# Shaping a minibinder for a Fis family transcriptional regulator

The target is a Fis family transcriptional regulator from Halomonas kenyensis.

Target sequence: MIAKKERGKMERRLSAALTHACEQAKLLLPGFCWLTHEVDYQRFPESLVVTWVFDTHPNLANALKGDGRRQVADLTAEALAAAGLDVGDASRHLDFDSEEACEREHGGNWQRRLRSNSTRH

Starting binder: GIKRYFTPPFKLDGYNVYLVYPGDLDINFKEVVKDPEFLEIAREIVEALKNGKPVSRELRERLVKVLKKHKQGDKELDEEELVEEVYIYAIPQ

Predicted starting complex, target first:
């Protein structure tokens, strides 16, 4: 959906907005570490997924208790809006993971871990 | 196809610094932040940003070169494309 010439501009807007969201999240969510995202610009913005990475599984699990997933979806929606995107239901554009799981399952290699998750679909 | 972008944070000289890079670079970020050469380059970039100055192409090229030392795979990458996809944000603490 997005023109090839505009992809670099969109990517920089996304990274900037997500960096600010990461700053806010580190203050709000115990154990939160950082964000990563993936996108297929041939299926944009439907393909966009933002992964929220926590240090440990217990901290991730605690963050998702109650309305926690909704709260993270709201933060994601705010960041995407700052980048100029209205994705509708931000909860469809979320994923969660932990440094603990990546270390255990992929030796800490995030590129390998995230590629294996994508190919399962 | 699918592109991945990583923005891991680290602390430097009173800033929360974020390294932005494409997933195809596939670097060991934990080793990158221990590399004195990387840290020196990052300080120069943060100093330019702090003073409202542009980050020179030479400095961006040095950043790409030091990151490539930490690649975990054999994929050949176009350095000219990487210079456009690799950069640093710095946010004061």
């Amino acid at each position: 959906m997005i023109a090839k010439k505009e992809r670099g501009k969109m990517e920089r807007r996304l990274s900037a907005a997500l960096t600010h969201a990461c700053e806010q999240a580190k203050l709000l969510l115990p154990g939160f570490c950082w964000l990563t995202h993936e996108v297929d610009y041939q299926r944009f913005p439907e393909s966009l997924v933002v992964t929220w990475v926590f240090d440990t599984h217990p901290n991730l699990a605690n963050a998702l208790k109650g309305d926690g997933r909704r709260q993270v979806a709201d933060l994601t929606a705010e960041a995407l809006a700052a980048a100029g995107l209205d994705v509708g239901d931000a909860s469809r554009h979320l994923d969660f993971d932990s440094e603990e799981a990546c270390e255990r399952e992929h030796g800490g290699n995030w590129q390998r871990r995230l590629r294996s998750n994508s190919t399962r679909h | 196809g699918i592109k991945r972008y990583f923005t891991p944070p680290f602390k430097l000289d009173g800033y929360n610094v974020y390294l932005v890079y494409p997933g195809d670079l596939d670097i060991n970020f934990k080793e990158v932040v221990k590399d004195p050469e990387f840290l020196e380059i990052a300080r120069e970039i943060v100093e330019a940003l702090k003073n409202g100055k542009p980050v020179s192409r030479e400095l961006r090229e040095r950043l790409v070169k030091v990151l490539k030392k930490h690649k975990q795979g054999d994929k050949e990458l176009d350095e000219e494309e990487l210079v456009e996809e690799v950069y640093i944000y710095a946010i004061p603490q």

Every structure and binding outcome here is a computed prediction, not a measurement.

## The first strand and the neighboring sheet

Does a candidate with Ile2→Lys, Gln72→Lys and Tyr87→Arg improve on the starting design, our initial template? No, it is predicted to be a large regression. In the template, Ile2 rests against target Glu38 and Tyr87 against target Arg12, while Gln72 is peripheral. The candidate finds no reliable placement, so contacts cannot single out a cause.

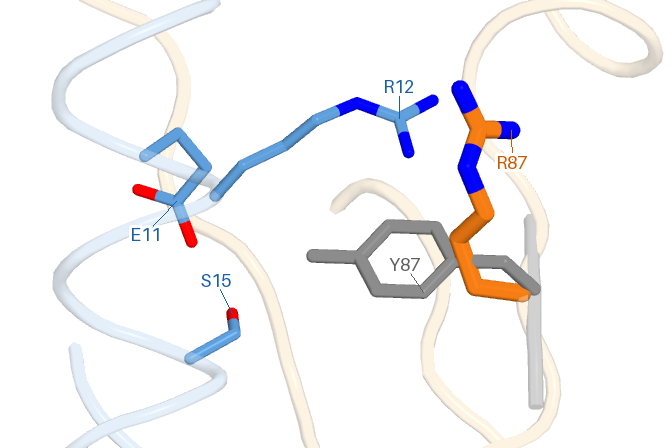
Tyr87→Arg overlaid on the template's pose near target Glu11, Arg12 and Ser15, with the old side chain gray, the new one orange and target residues blue. Each close-up shows one of several predicted models, with close polar atoms joined by dashes; the text goes by what most predictions agree on, which may be fewer bonds.

If built, would a candidate with Arg4→Val, Phe6→Ser and Tyr87→Thr beat the template? Probably not; it is predicted to fall far short. On the binder's first strand, Arg4 pairs with target Glu38, and Phe6 lies against target Trp34, Thr36, Trp110, Gln111 and Leu114. Valine loses the salt bridge, serine makes only a backbone hydrogen bond to Thr36, and Thr87 lets go of target Arg12. The smaller side chains plausibly leave too much surface uncovered.

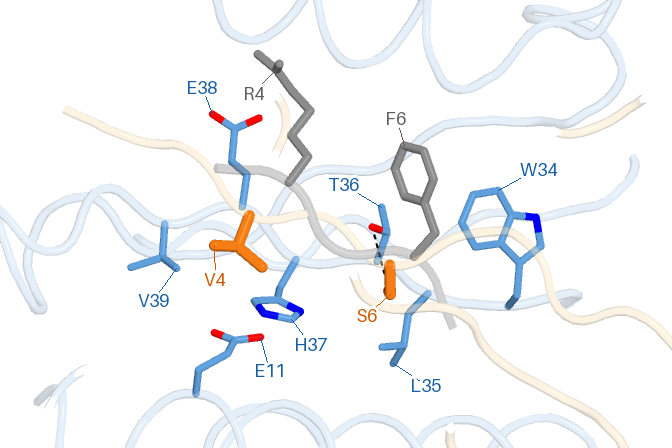
Arg4→Val and Phe6→Ser beside target Glu11, Trp34, Thr36 and Glu38.

Is a candidate with Arg4→Lys, Thr7→Leu and Glu84→Tyr likely to gain or lose affinity? It is predicted to lose a great deal. Lysine keeps the salt bridge to target Glu38, but Leu7 trades a hydrogen bond to the backbone of target Leu35 for contact with Ser15. In the fourth helix, position 84 loses its backbone hydrogen bond to target Arg12. Either polar loss could matter.

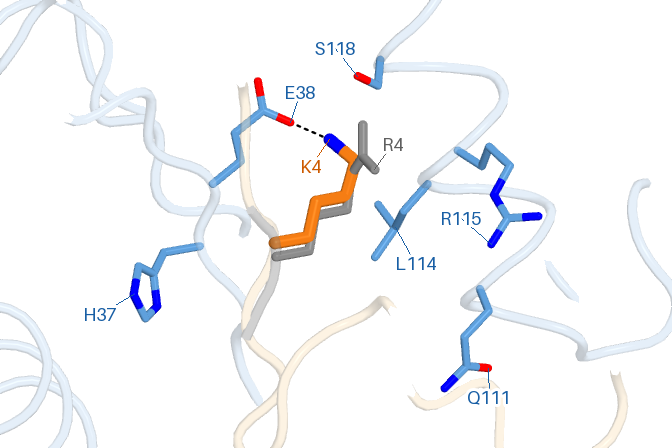
Arg4→Lys near target Glu38, Leu114, Arg115 and Ser118.

Is binding stronger or weaker with Ile2→Tyr, Tyr18→Asp and Tyr89→Arg? Much weaker, the prediction says. The template's two tyrosines, on its second and third strands, cover a target helix around Ala16, Thr19, Cys22 and Glu23. No dependable complex emerges. Charged side chains may cover this surface poorly, and Asp18 could repel target Glu23.

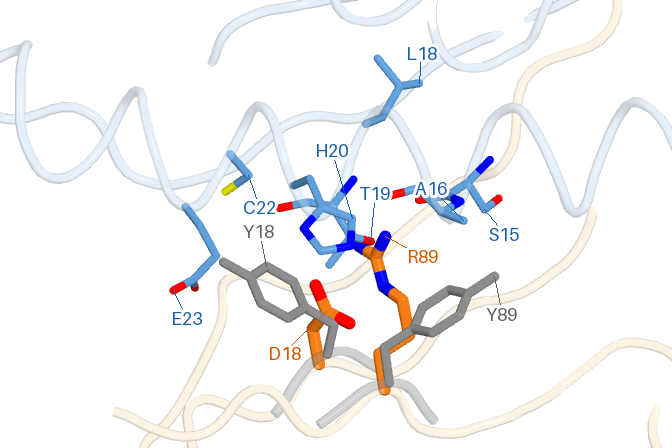
Tyr89→Arg and Tyr18→Asp overlaid on the template's pose near target Ala16, Thr19, Cys22 and Glu23.

Would a candidate with Phe6→Arg, Asn16→Gly and Tyr87→Phe outcompete the template? No, it is expected to lose heavily. Its position on the target is uncertain. Arg6 puts a charge where a ring met largely nonpolar neighbors, and glycine cannot make Asn16's side-chain contacts with target Glu23; both are plausible costs.

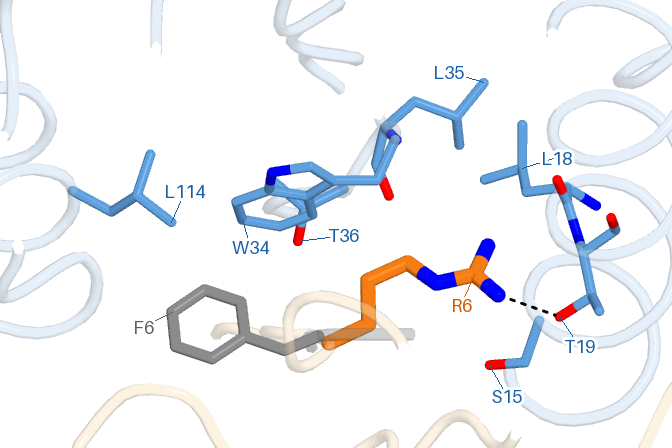
Phe6→Arg shown with target Leu18, Trp34, Leu35 and Thr36.

## The loops and the edges of the sheet

Do Phe6→Val, Asp26→Asn and Ile91→Val improve binding? No, a large regression is predicted. Valine gives up Phe6's packing around target Trp34, while Asn26 and Val91 only graze their former target partners, Gln111 and Glu23. Binder Lys3 also loses its backbone pairing with target Val39, suggesting that the first strand sits differently.

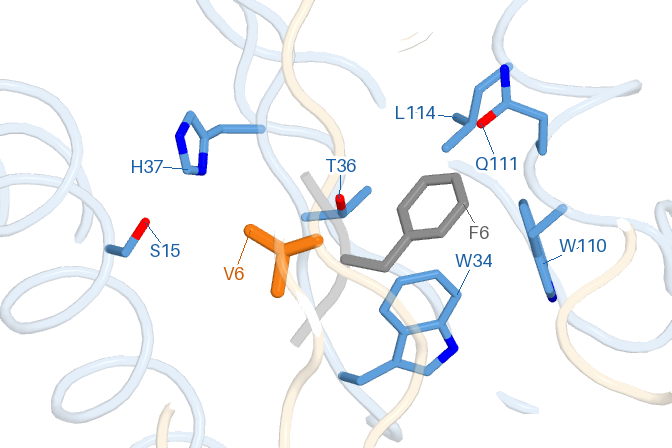
Phe6→Val near target Trp34, Thr36, Trp110 and Leu114.

Would a candidate built with Asp24→Ile, Gln72→Glu and Tyr87→Glu beat the template? Probably not; it is expected to trail far behind. Glu72 and Glu87 form salt bridges with target Arg112 and Arg12, respectively, while Ile24 makes no lasting contact. However, binder Ile2 and Arg4 stop packing against target Glu38, and the pairing with target Val39 disappears. New charge pairs apparently need not make a better interface.

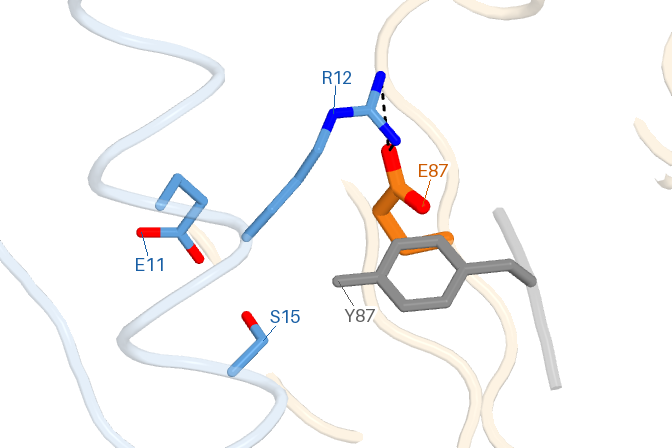
Tyr87→Glu beside target Glu11, Arg12 and Ser15.

Should Val20→Leu, Asp24→Leu and Asp26→Asn raise or lower affinity? They are predicted to lower it sharply. Positions 20 and 24 hardly reach the target before or after. Binder residues 26 and 6 both lose their packing against target Gln111, and Thr7 loses its hydrogen bond to target Leu35. Removing two acids near target Arg115 may also weaken electrostatic attraction.

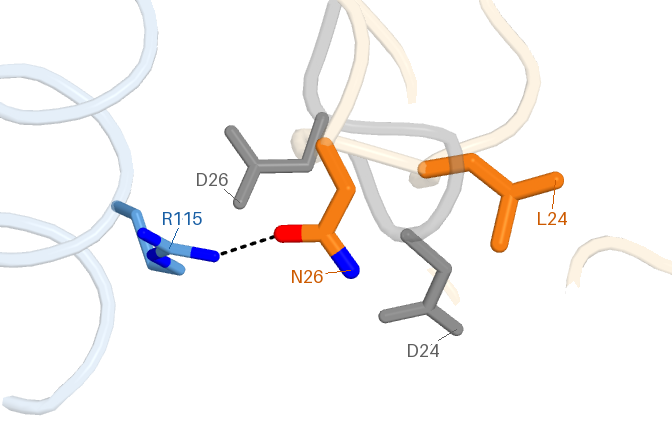
Asp26→Asn and Asp24→Leu near target Arg115, with the old binder overlaid on the new pose.

Stronger or weaker: how does a candidate with Tyr5→Met, Tyr18→Gln and Ile91→Arg bind? Far more weakly, by prediction. Tyr5 normally lies against target Glu11 and His37 while its backbone joins the target's strand, and Tyr18 and Ile91 both meet target Glu23. No convincing arrangement is found, perhaps because flexible chains replace two broad rings.

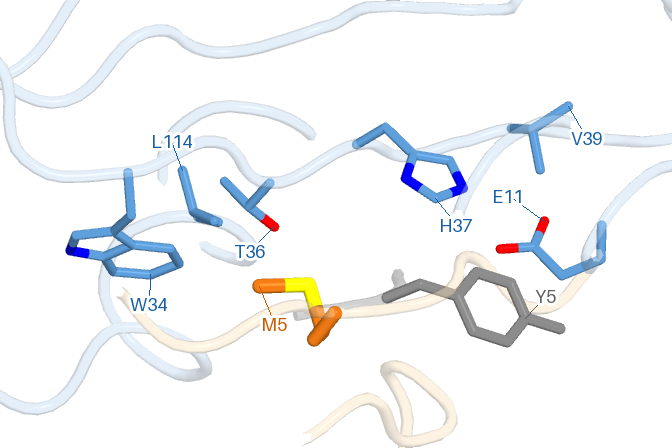
Tyr5→Met overlaid on the template's pose near target Glu11, Thr36 and His37.

Would Lys3→Glu, Pro8→Gln and Ile91→Lys let a candidate outcompete the template? Yes, it is predicted to win. Glu3 keeps the backbone pairing with target Val39 and adds a salt bridge to Arg7 and packing against Tyr41, despite sitting near target Glu11. Gln8 settles against target Trp34, and Lys91 stays against Glu23. Binder Thr7 now pairs backbone to backbone with target Leu35. Better charge matching and longer strand pairing may both contribute. All three replacements enter the template.

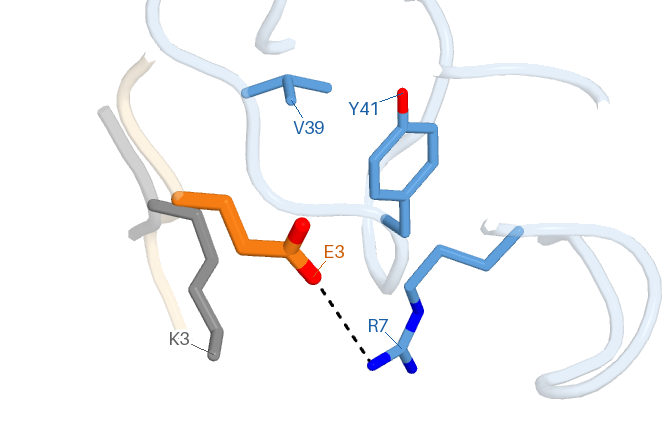
Lys3→Glu beside target Arg7, Val39 and Tyr41.

## Along the paired strands

Are Tyr5→Trp, Phe6→His and Gly23→Glu an improvement on this new template? No; predicted binding is about the same. Trp5 preserves the strand pairing and adds a hydrogen bond to target Glu11. His6 stays on target Trp34 and hydrogen-bonds to Thr36, but loses Trp110 and Leu114. The binder's new Glu23 forms a salt bridge with target Arg115. Gains may offset losses, and the template stays.

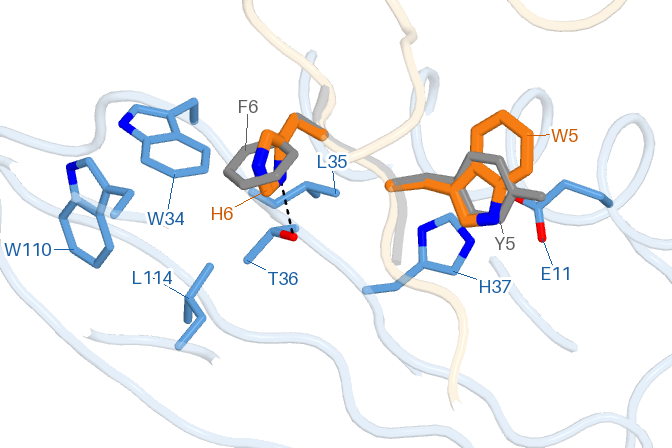
Phe6→His and Tyr5→Trp near target Glu11, Trp34, Thr36 and His37.

If made, would a candidate with Glu3→Val, Arg4→Lys and Gln8→Arg beat the template? Probably not; they are predicted to be even. Salt bridges to target Arg7 and Glu38 vanish, but Val3 packs against target Val39 and Tyr41, Lys4 remains against Glu38 and Leu114, and Arg8 gains a bridge to Glu99. Those two lost bridges seem dispensable in this combination. The template is unchanged.

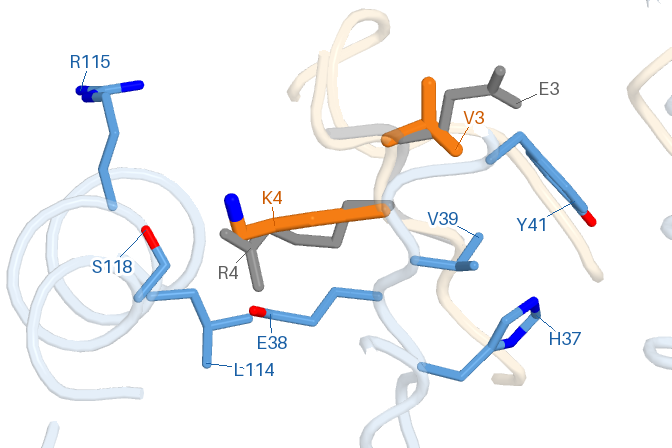
Arg4→Lys and Glu3→Val near target Glu38, Val39, Tyr41 and Leu114.

Is affinity likely to rise or fall with Glu3→Gln, Asp26→Gly and Lys30→Ile? A steep fall is predicted. Gln3 retains only its backbone pairing, Gly26 scarcely meets target Gln111, and Ile30, in the first helix, loses lysine's salt bridge to target Glu99. Unlike the previous candidate, this one gains nothing at the replaced positions in return.

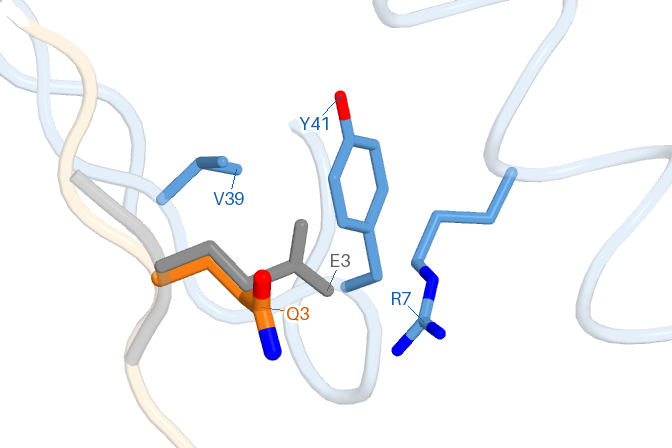
Glu3→Gln beside target Arg7, Val39 and Tyr41.

Is binding stronger or weaker with Glu3→Asp, Asp26→Gly and Lys91→Arg? It is computed to be much weaker. Positions 3 and 91 keep their charges but change reach, and glycine removes the side chain that met target Gln111. With no trustworthy pose, the cause remains open, though Asp26→Gly recurs from the previous candidate.

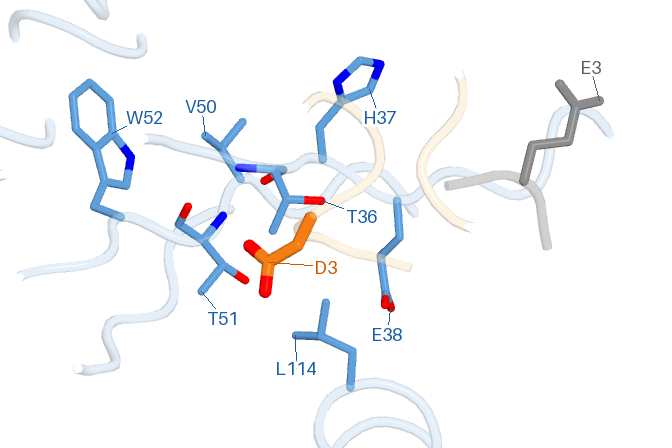
Glu3→Asp overlaid on the template's pose, with target Thr36, His37, Glu38 and Trp52.

## The third strand and the amino terminus

Would a candidate with Gly1→Leu, Tyr89→Phe and Lys91→Leu outcompete the template? No, it is predicted to lose. Leu1 reaches target Gln42, Phe89 keeps target Ala16 and Thr19 and adds Ser15, and Leu91 meets target His20 as well as Glu23. This added packing does not explain the decline, though losing a positive charge beside Glu23 might contribute.

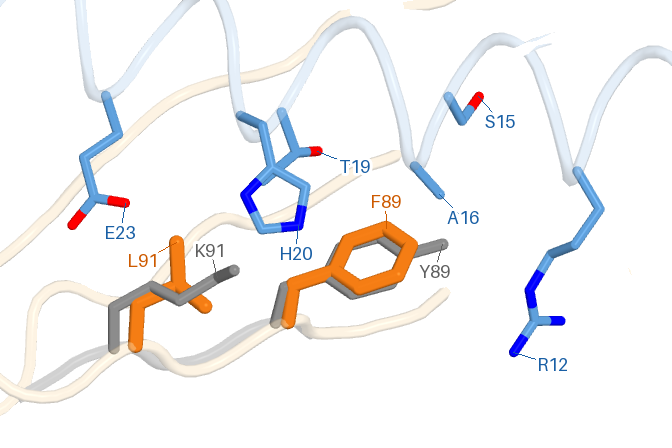
Tyr89→Phe and Lys91→Leu along target Ser15, Ala16, Thr19, His20 and Glu23.

Do Arg4→Leu, Phe6→Gln and Lys91→Tyr make a better binder? No, the prediction is a large step backward. Tyr91 gains hydrogen bonds to target Thr19 and His20. Yet Gln6 keeps only target Trp34 of the ring's partners, and salt bridges to target Glu38 and Arg7 are lost. Gains on the target's helix apparently cannot cover losses along the first strand.

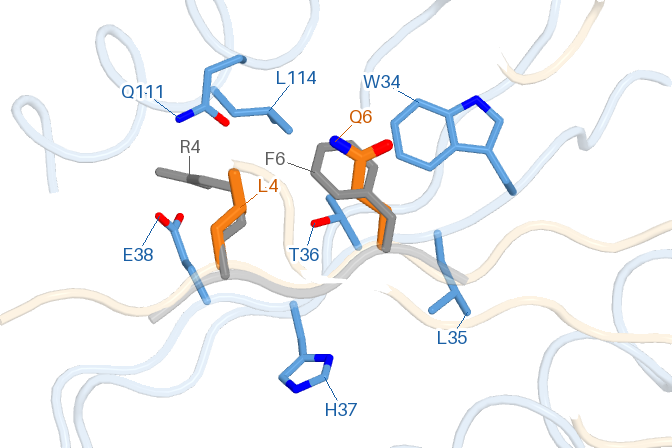
Arg4→Leu and Phe6→Gln near target Trp34, Thr36, Glu38 and Leu114.

Would a candidate made with Ile2→Ser, Arg4→Gln and Tyr87→His beat the template? Probably not; the prediction has them level. Ser2 hydrogen-bonds to target Glu38, Gln4 exchanges its salt bridge for hydrogen bonds to target Thr36 and the His37 backbone, and His87 still rests on target Arg12. Neutral polar contacts seem able to substitute for the charge pair. The template is retained.

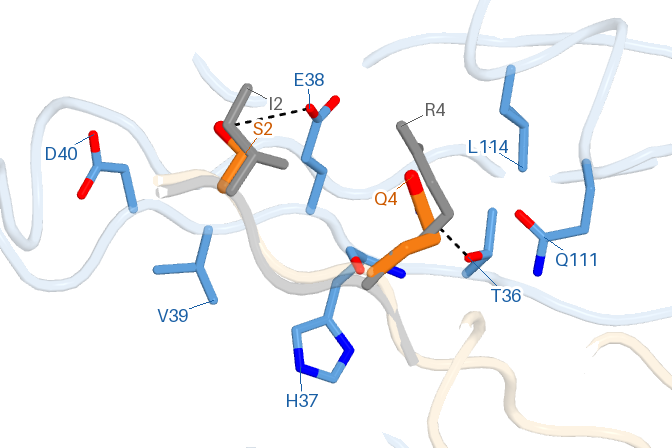
Arg4→Gln and Ile2→Ser beside target Thr36, His37, Glu38 and Leu114.

Do Arg4→Asn, Phe6→Leu and Tyr87→Leu point to a gain or a loss of affinity? A large loss is expected. Leu87 keeps contact with target Arg12, but Asn4 and Leu6 merely brush the target. The binder shifts, losing its salt bridge to target Arg7 and its pairing with Leu35. Leucine's result here suggests that hydrophobicity alone may not suffice at position 6.

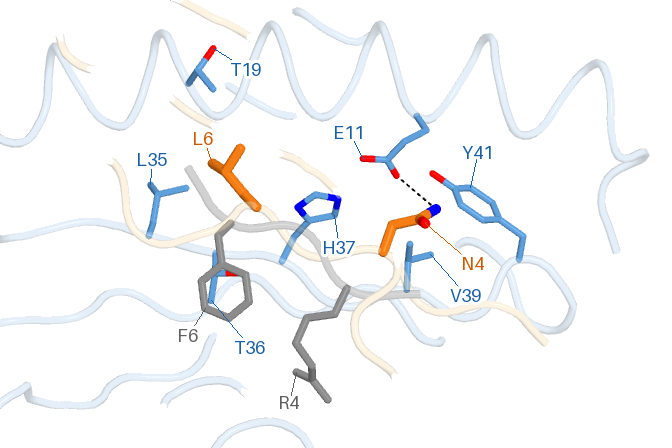
Arg4→Asn and Phe6→Leu near target Leu35, Thr36, His37 and Val39.

Is binding stronger or weaker with Gly1→Ser, Tyr18→Phe and Tyr87→Arg? Stronger, according to the prediction. Ser1 adds a backbone hydrogen bond to target Asp40. Phe18 keeps the ring's contacts with target Thr19, Cys22 and Glu23. Arg87 lies against target Arg12 despite their like charges and adds a hydrogen bond to Ser15. Tyr87→Arg also appeared in the very first candidate, so a replacement's accompanying changes matter. All three enter the template.

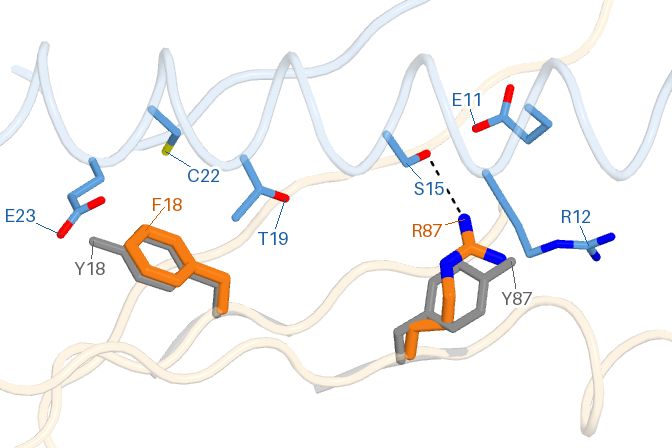
Tyr18→Phe and Tyr87→Arg along target Arg12, Ser15, Thr19, Cys22 and Glu23.

## What this target wants

This last candidate is the best overall, predicted to bind far better than the start and with a confidently modelled interface. It carries Gly1→Ser, Lys3→Glu, Pro8→Gln, Tyr18→Phe, Tyr87→Arg and Ile91→Lys.

Its sequence: SIERYFTQPFKLDGYNVFLVYPGDLDINFKEVVKDPEFLEIAREIVEALKNGKPVSRELRERLVKVLKKHKQGDKELDEEELVEEVRIYAKPQ

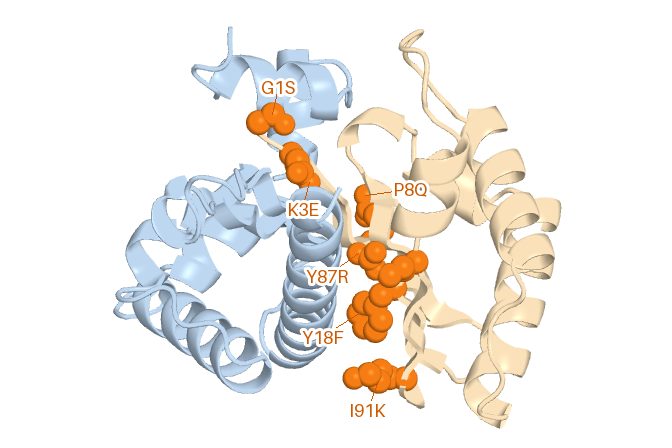
The whole final complex, with the target pale blue, the binder pale orange and side chains that differ from the start as orange spheres.

Because replacements always come in threes, individual preferences are inferences. The predictions favor a first strand whose positions 3, 5 and 7 pair with the backbone of target Val39, His37 and Leu35. They favor aromatic rings at 5 and 6, the latter against target Trp34; every candidate without a ring at either site fares far worse. Position 4 suits a long polar side chain beside target Glu38 and Leu114. Glutamate at 3 complements target Arg7, although valine is tolerated in one combination.

Against the target's helix, the predictions favor rings at binder positions 18 and 89 around target Thr19, and lysine at 91, which ends up in a salt bridge with target Glu23. Position 87 accepts tyrosine, histidine or arginine against target Arg12. Binder Asp26, beside target Gln111, is worth keeping, since every candidate replacing it falls far behind, and Lys30 supplies a bridge to target Glu99.

The predictions argue against removing those rings, and against accepting extra salt bridges or packing at the expense of the paired strand.